Scientist: The target is the small ribosomal subunit protein bS20 from Clostridia: MPNIKSAKKRVRQTEKRTLHNNRLKTQMRYTVKKFNEALNSSDSENIKECFSNAVKVIDKAVSKGIIHKNTAARKKSSLHRKLTEANTSAS

The starting binder is a nanobody, numbered sequentially rather than by an antibody scheme: EVQLVESGGGLVQAGGSLRLFCAASGFTVSDNIIAWLRQAPGKRREWVALINWVGETFYADSVKDRFTISRDNAKNTVSLQMNSLKPEDTAIYFCARIDFSPSSLWGQGTQVTVSS

Structure prediction before any mutation:
Amino acid sequence: MPNIKSAKKRVRQTEKRTLHNNRLKTQMRYTVKKFNEALNSSDSENIKECFSNAVKVIDKAVSKGIIHKNTAARKKSSLHRKLTEANTSAS
Amino acid sequence: EVQLVESGGGLVQAGGSLRLFCAASGFTVSDNIIAWLRQAPGKRREWVALINWVGETFYADSVKDRFTISRDNAKNTVSLQMNSLKPEDTAIYFCARIDFSPSSLWGQGTQVTVSS
């Protein structure tokens, strides 16, 4: 006979975990968006802050098990490539 | 004065290997993002590989698994080990310090020529 209280508790924990993970995914997308927008400016300190924030949230998402380390590596590679290309574009 | 100087370029047959070096003076490579870029004749300068201040490395898809970037903090150098070289790898290779302003510090470049 299944333990109805145990099953109900597990459903609530899964729902809470899903909501938390979605918020972190949204934060990750937001920080990447802000970095891409910052690259269009001459504000070096804002670019640095947005870059650092994006890397930090991507790494946190790995540590929380929300994304795989390979996915994080690809996202960070894209950030570094974009920074490099912004610094090396001919006029 | 701050400076980057590339060395190690040369002529090599396809399938061969070369190791490039980038020597920095006036700043510390381990506090910075250092990248290798290359420019073939008549083409845009393109990104090749990068090492950041925490030692993470990133590569362009075209060189991934063939090239390895590394850093020697004691010598204040960054190097690029290039294996399984192809004729399309022929270019002038530059190292650069990438910062968060729209400018970078560049070396003068070192020629790599891969013959078939």

Where do they meet?

Colleague: On a mostly helical surface of the target. In CDR3, binder F100 lies against target I47, K48, F51 and L83, while nearby binder residues hydrogen bond to target N87. CDR2 covers the target's K76, S77 and H80, and the framework rests on its R81, T84 and T88. All the structures and outcomes here are computed, not measured.

Scientist: What happens with the replacements I98T and F100Y in CDR3?

Colleague: That design scores below the starting sequence. Binder I98 ordinarily packs on target L83, T84 and N87, beside the patch that F100 occupies. Both replacements bring a hydroxyl to largely nonpolar contacts, which may be the cost, but there is no reliable pose to check.

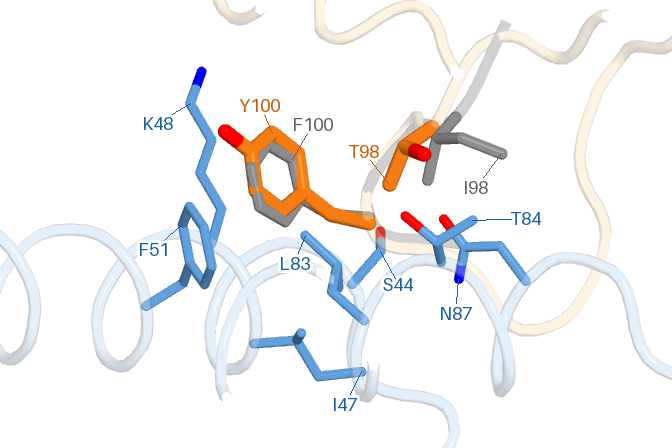
F100Y and I98T near target I47, F51, L83 and N87, with old side chains gray, new ones orange and target residues blue. Each close-up shows one of several predicted models, with close polar atoms joined by dashes; the text goes by what most predictions agree on, which may be fewer bonds.

Scientist: How about F100Q with P102S?

Colleague: It scores far below the start, and its placement is uncertain. Glutamine offers a polar amide where the ring met target I47, F51 and L83. Binder P102 only grazes the target, though removing a proline could also loosen the loop.

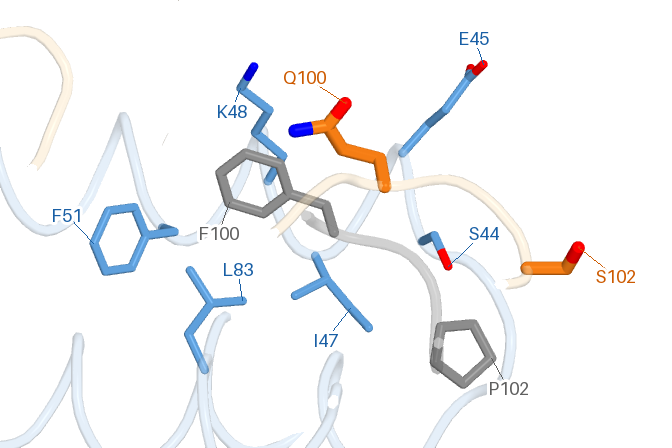
F100Q and P102S, with target S44, I47, K48, F51 and L83.

Scientist: And F100E with S104L?

Colleague: Far below the start as well, with no dependable pose. Glutamate would put a charge against a hydrophobic patch, and leucine lacks the hydroxyl that binder S104 can offer target N87. Either could hurt.

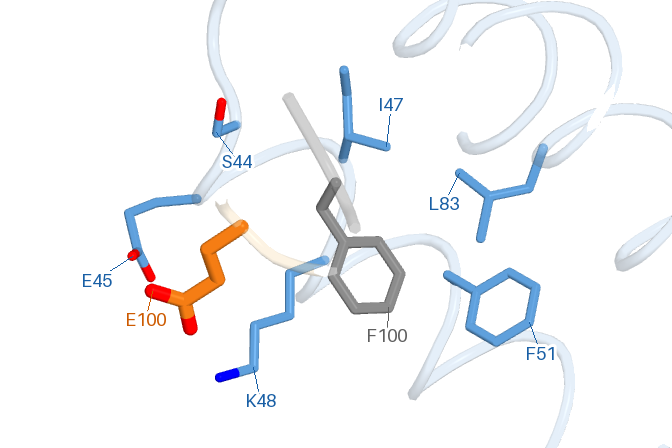
F100E laid onto the earlier design's pose, near target I47, K48, F51 and L83.

Scientist: What do S101N and S103T do?

Colleague: The design scores about level with the start. The backbone hydrogen bonds from binder 101 to target N87 and from binder F100 to target S44 disappear, while binder S104 gains packing on N87. Both new side chains only brush the target, which may be why they matter little.

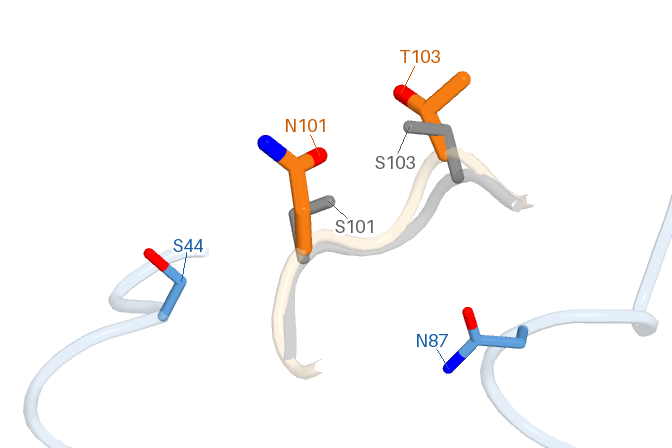
S101N and S103T beside target S44 and N87.

Scientist: What about W53Y in CDR2 with D99Q in CDR3?

Colleague: This one scores above the start and becomes the parent sequence. The contacts don't explain the gain: Y53 touches target F51 less than the tryptophan did, Q99 keeps the same backbone hydrogen bond to target N87, and binder F100 loses its bond to target S44. Removing a negative charge might suit a target so rich in lysine and arginine, but that is conjecture.

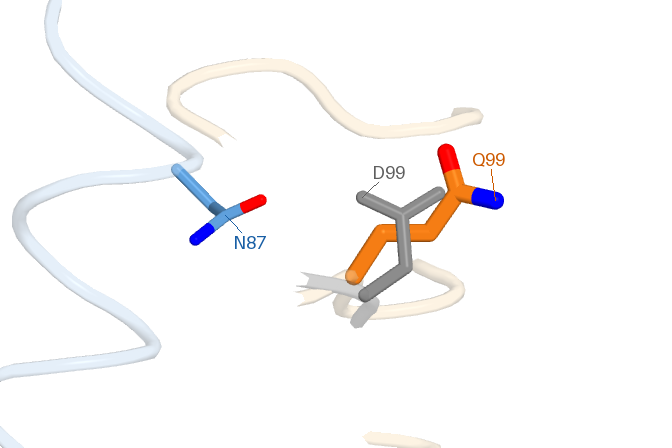
D99Q next to target N87.

Scientist: How do Y59H and S101T fare on that parent?

Colleague: They score about the same, so neither is kept. Binder 59, in CDR2, skims target S77 either way. T101 packs on target S44 and makes a backbone hydrogen bond to N87, where the parent's serine has only slight contact. Added contacts evidently don't guarantee a better design.

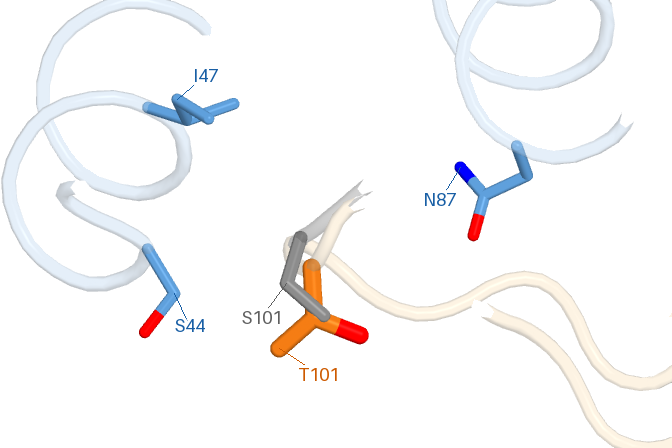
S101T among target S44, I47 and N87.

Scientist: And N52D with P102F?

Colleague: The pair scores above the parent sequence, and both carry forward. Where the proline hardly reached target S41, F102 packs on target L39, I47, A86, N87 and A90. Meanwhile binder 52 gives up its hydrogen bond to target H80. The ring's coverage of a mostly nonpolar surface is the likelier benefit, although the two changes arrive together.

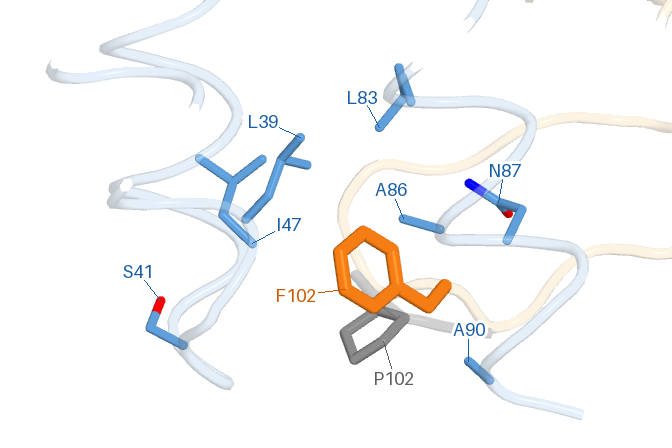
P102F with target L39, I47, A86, N87 and A90.

Scientist: What comes of L50E with F102L?

Colleague: It scores far below the new parent, and no trustworthy pose emerges. Binder L50, in CDR2, packs on target H80, so glutamate would put a charge in a contact where it may be poorly solvated. Leucine at 102 stays hydrophobic but offers less surface than the ring.

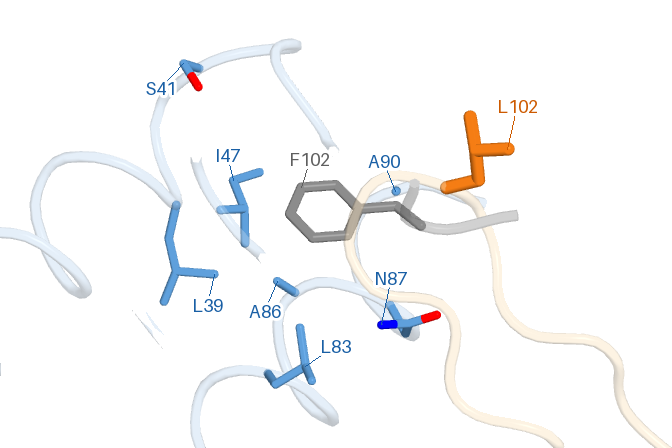
F102L laid onto the earlier design's pose, near target L39, I47, A86 and A90.

Scientist: Take D52L and F58E, both in CDR2.

Colleague: Together they score far below the parent. Binder D52 has little contact with target H80, but F58 lies across target K76, S77 and H80. Glutamate might seem a match for the lysine, yet it gives up that broad, flat contact. With the pose unresolved, this remains an inference.

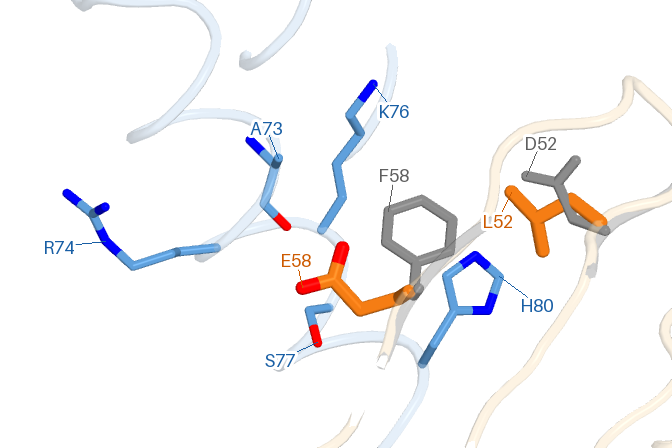
F58E and D52L laid onto the earlier design's pose, near target K76, S77 and H80.

Scientist: What about I33N in CDR1 with F58Q?

Colleague: Again the design scores far below the parent and has no convincing placement. Glutamine is neutral, so the trouble at binder 58 may go beyond charge. However, asparagine also makes binder 33 polar, at the edge of target H80 and L83.

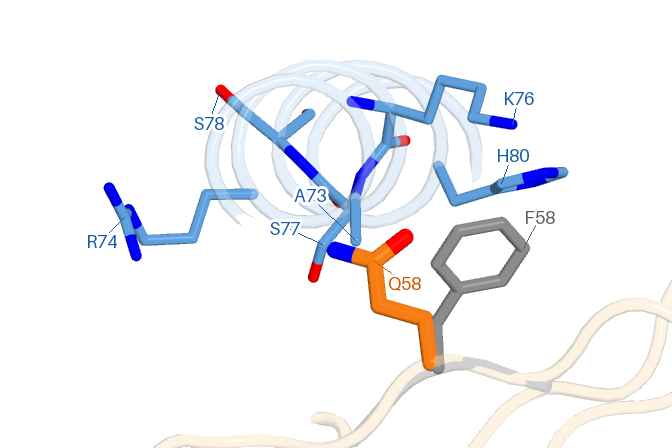
F58Q laid onto the earlier design's pose, near target K76, S77 and H80.

Scientist: And F58Y with F100Y?

Colleague: That scores far below the parent too. Both rings remain and each gains only a hydroxyl, yet the pose becomes unreliable. Perhaps the fit against target H80, or against target I47, F51 and L83, leaves no room or partner for that group. I can't tell which site objects.

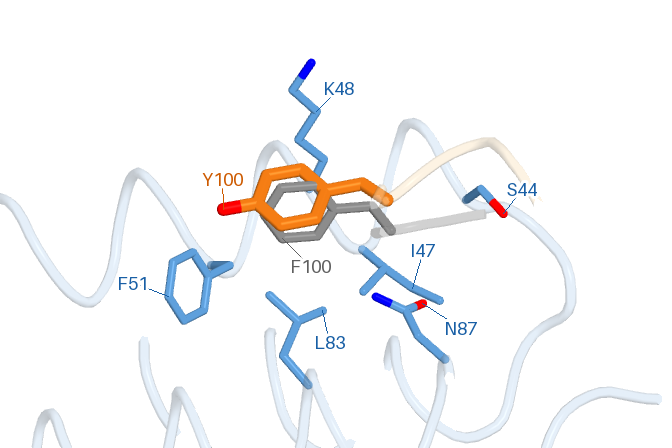
F100Y beside target I47, K48, F51 and L83.

Scientist: How does I98L with F102I do?

Colleague: It lands far below the parent, without a credible pose. Both positions stay hydrophobic, so shape probably matters. Leucine moves the branch that binder 98 presents to target L83 and T84, and isoleucine at 102 is shorter and bulkier near the backbone than phenylalanine.

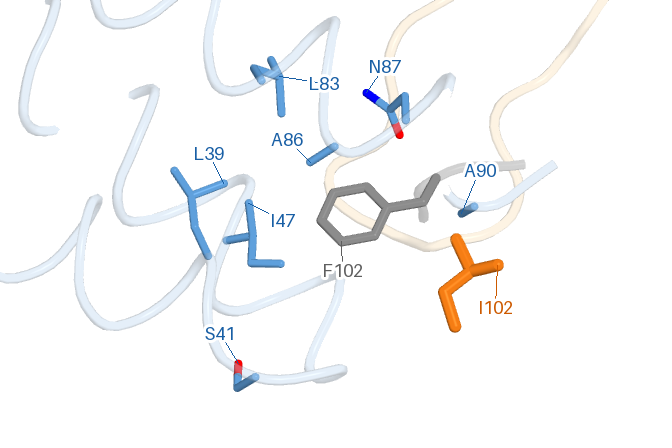
F102I near target L39, I47, A86 and A90.

Scientist: What is the outcome for I33L and F58P?

Colleague: The design scores far below the parent. P58 still packs on target S77 and H80 but misses K76, and L33 loses the light touch on H80. Reduced coverage could explain the drop, as could proline's constraint on the binder backbone.

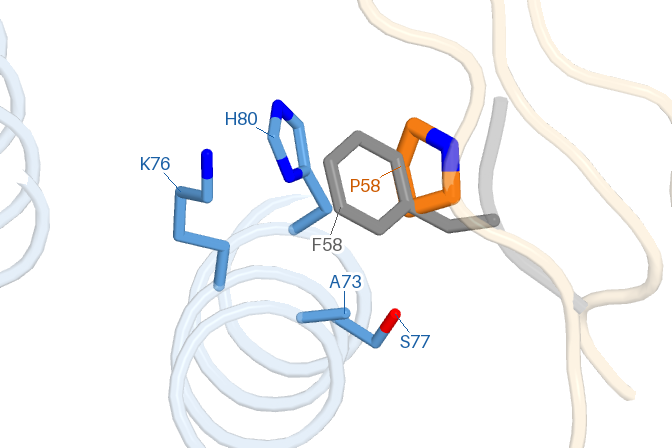
F58P against target K76, S77 and H80.

Scientist: And F102Y with S104N?

Colleague: Those score far below the parent, leaving the binding mode in doubt. Tyrosine adds a polar tip to the ring that sits on target L39 and I47. Asparagine enlarges binder 104, which already presses on target N87. Crowding at either place is plausible.

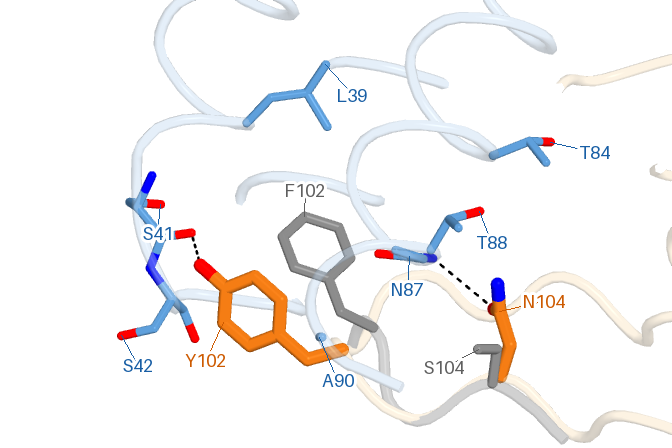
F102Y and S104N, with target L39, T84, N87, T88 and A90.

Scientist: What do S103R and S104A give?

Colleague: A design that scores above the parent sequence and takes its place. A104 keeps the packing on target N87 and adds a backbone hydrogen bond to it, while R103, like the serine, scarcely touches N87. Binder I33 now packs on target H80, and binder F102 shifts toward target L83, away from N87 and A90. A small residue at 104 may let the loop settle closer, though arginine could contribute too.

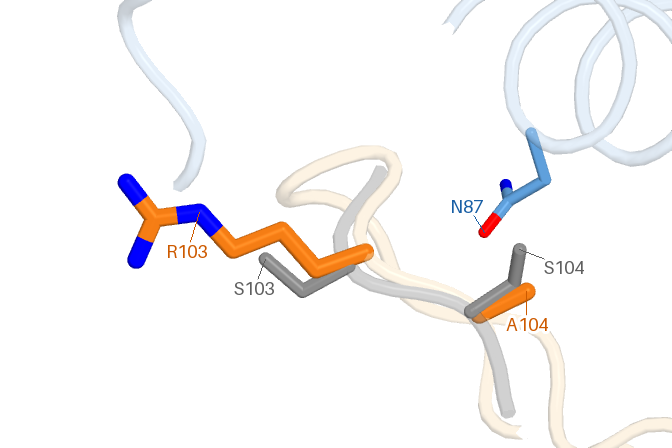
S104A and S103R beside target N87.

Scientist: What about F58I with I98A?

Colleague: It scores far below this parent, and its position on the target is unclear. Isoleucine lacks the flat face that binder F58 lays on target K76, S77 and H80, and alanine would leave a gap over target L83 and T84. Two central contacts probably shrink at once.

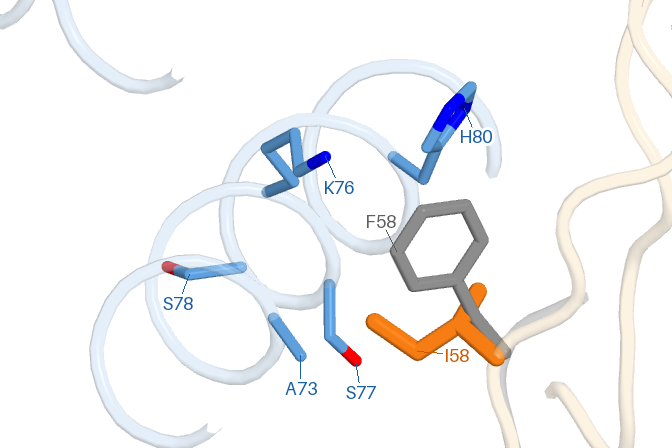
F58I laid onto the earlier design's pose, near target K76, S77 and H80.

Scientist: And D52Y with S101Q?

Colleague: The result is far below the parent, with no firm pose. Binder D52 only brushes target H80, and binder S101 only brushes target S44, so lost contacts don't account for it. Both replacements are larger and might crowd the interface or disturb their loops.

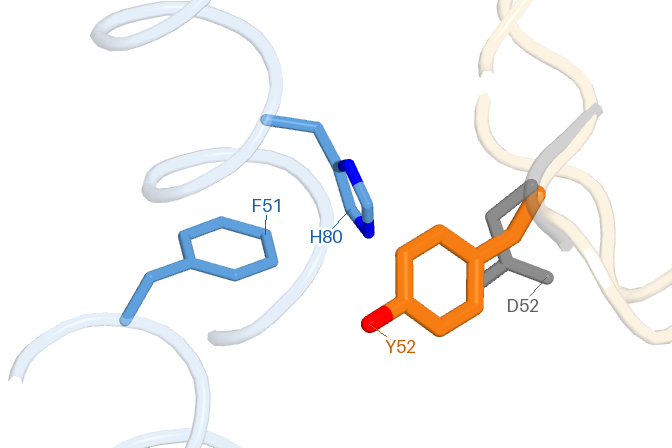
D52Y near target F51 and H80.

Scientist: How do Y53N and F102V turn out?

Colleague: They score far below the parent. N53 makes no lasting contact, where the tyrosine grazed target F51 and S52. V102 packs on target A86 and N87 but no longer on L39, I47 or L83. Losing those hydrophobic partners seems the larger cost.

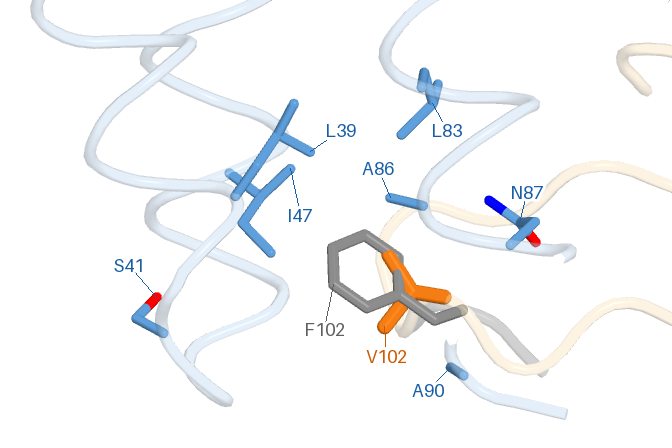
F102V with target L39, I47, L83, A86 and N87.

Scientist: What happens with F102L and A104S?

Colleague: This design scores below the parent. L102 holds target I47 and A86 but loses L39 and L83. S104 keeps alanine's contacts and adds a hydrogen bond to the backbone of target N87, so the reduced packing at 102 is the likelier cause. The drop is milder than when F102L came with L50E, which casts suspicion on that glutamate, although the parents differ.

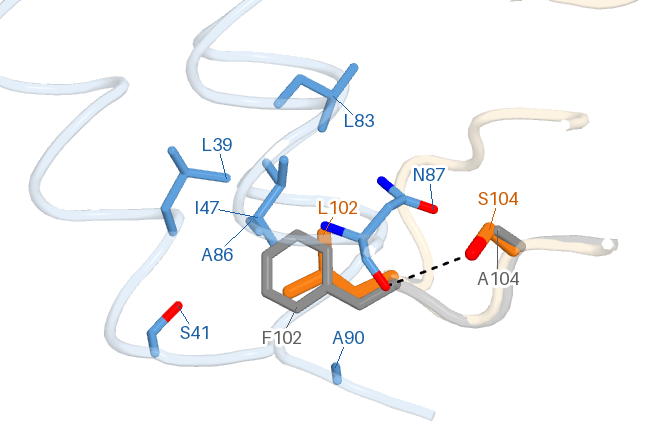
F102L and A104S, with target L39, I47, L83, A86 and N87.

Scientist: Which design comes out best overall?

Colleague: The one carrying N52D, W53Y, D99Q, P102F, S103R and S104A. It scores far above the start, and its interface is predicted with confidence: EVQLVESGGGLVQAGGSLRLFCAASGFTVSDNIIAWLRQAPGKRREWVALIDYVGETFYADSVKDRFTISRDNAKNTVSLQMNSLKPEDTAIYFCARIQFSFRALWGQGTQVTVSS

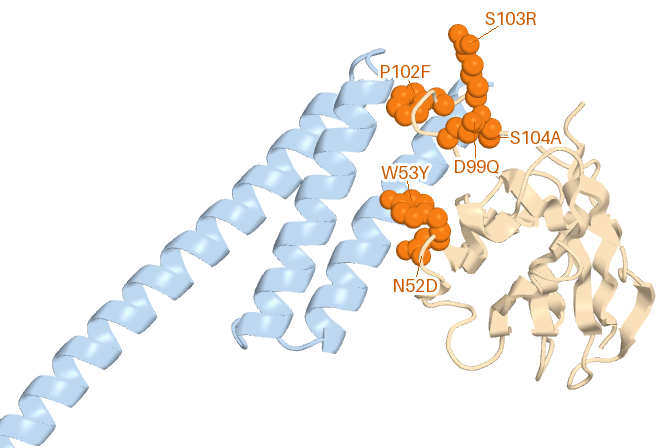
The whole final complex, with the target pale blue, the binder pale orange and side chains that differ from the start as orange spheres.

Scientist: So what does this target want from a binder?

Colleague: The predictions favor phenylalanine at three binder positions: F100 on target I47, K48, F51 and L83, F102 on target L39, I47, L83 and A86, and F58 across target K76, S77 and H80. Around these they favor retaining binder I98 on target L83 and T84, and binder I33 and L50 on target H80. Target N87 takes backbone hydrogen bonds from binder 99 and 104, with a small side chain preferred at 104. Binder E56 forms a salt bridge with target K76, and framework L37, W47 and W106 cover target R81, T84 and T88, though those binder residues are never varied here.

Binder 59, 101 and 103 appear to tolerate modest changes. The predictions disfavor polar or smaller replacements for the three phenylalanines, and even tyrosine there, as well as charge at 50, reshaping 98, and bulk at 52 or 104. Since every design changes two residues at once, each preference is an inference, best supported at 58, 100 and 102, where several different replacements point the same way.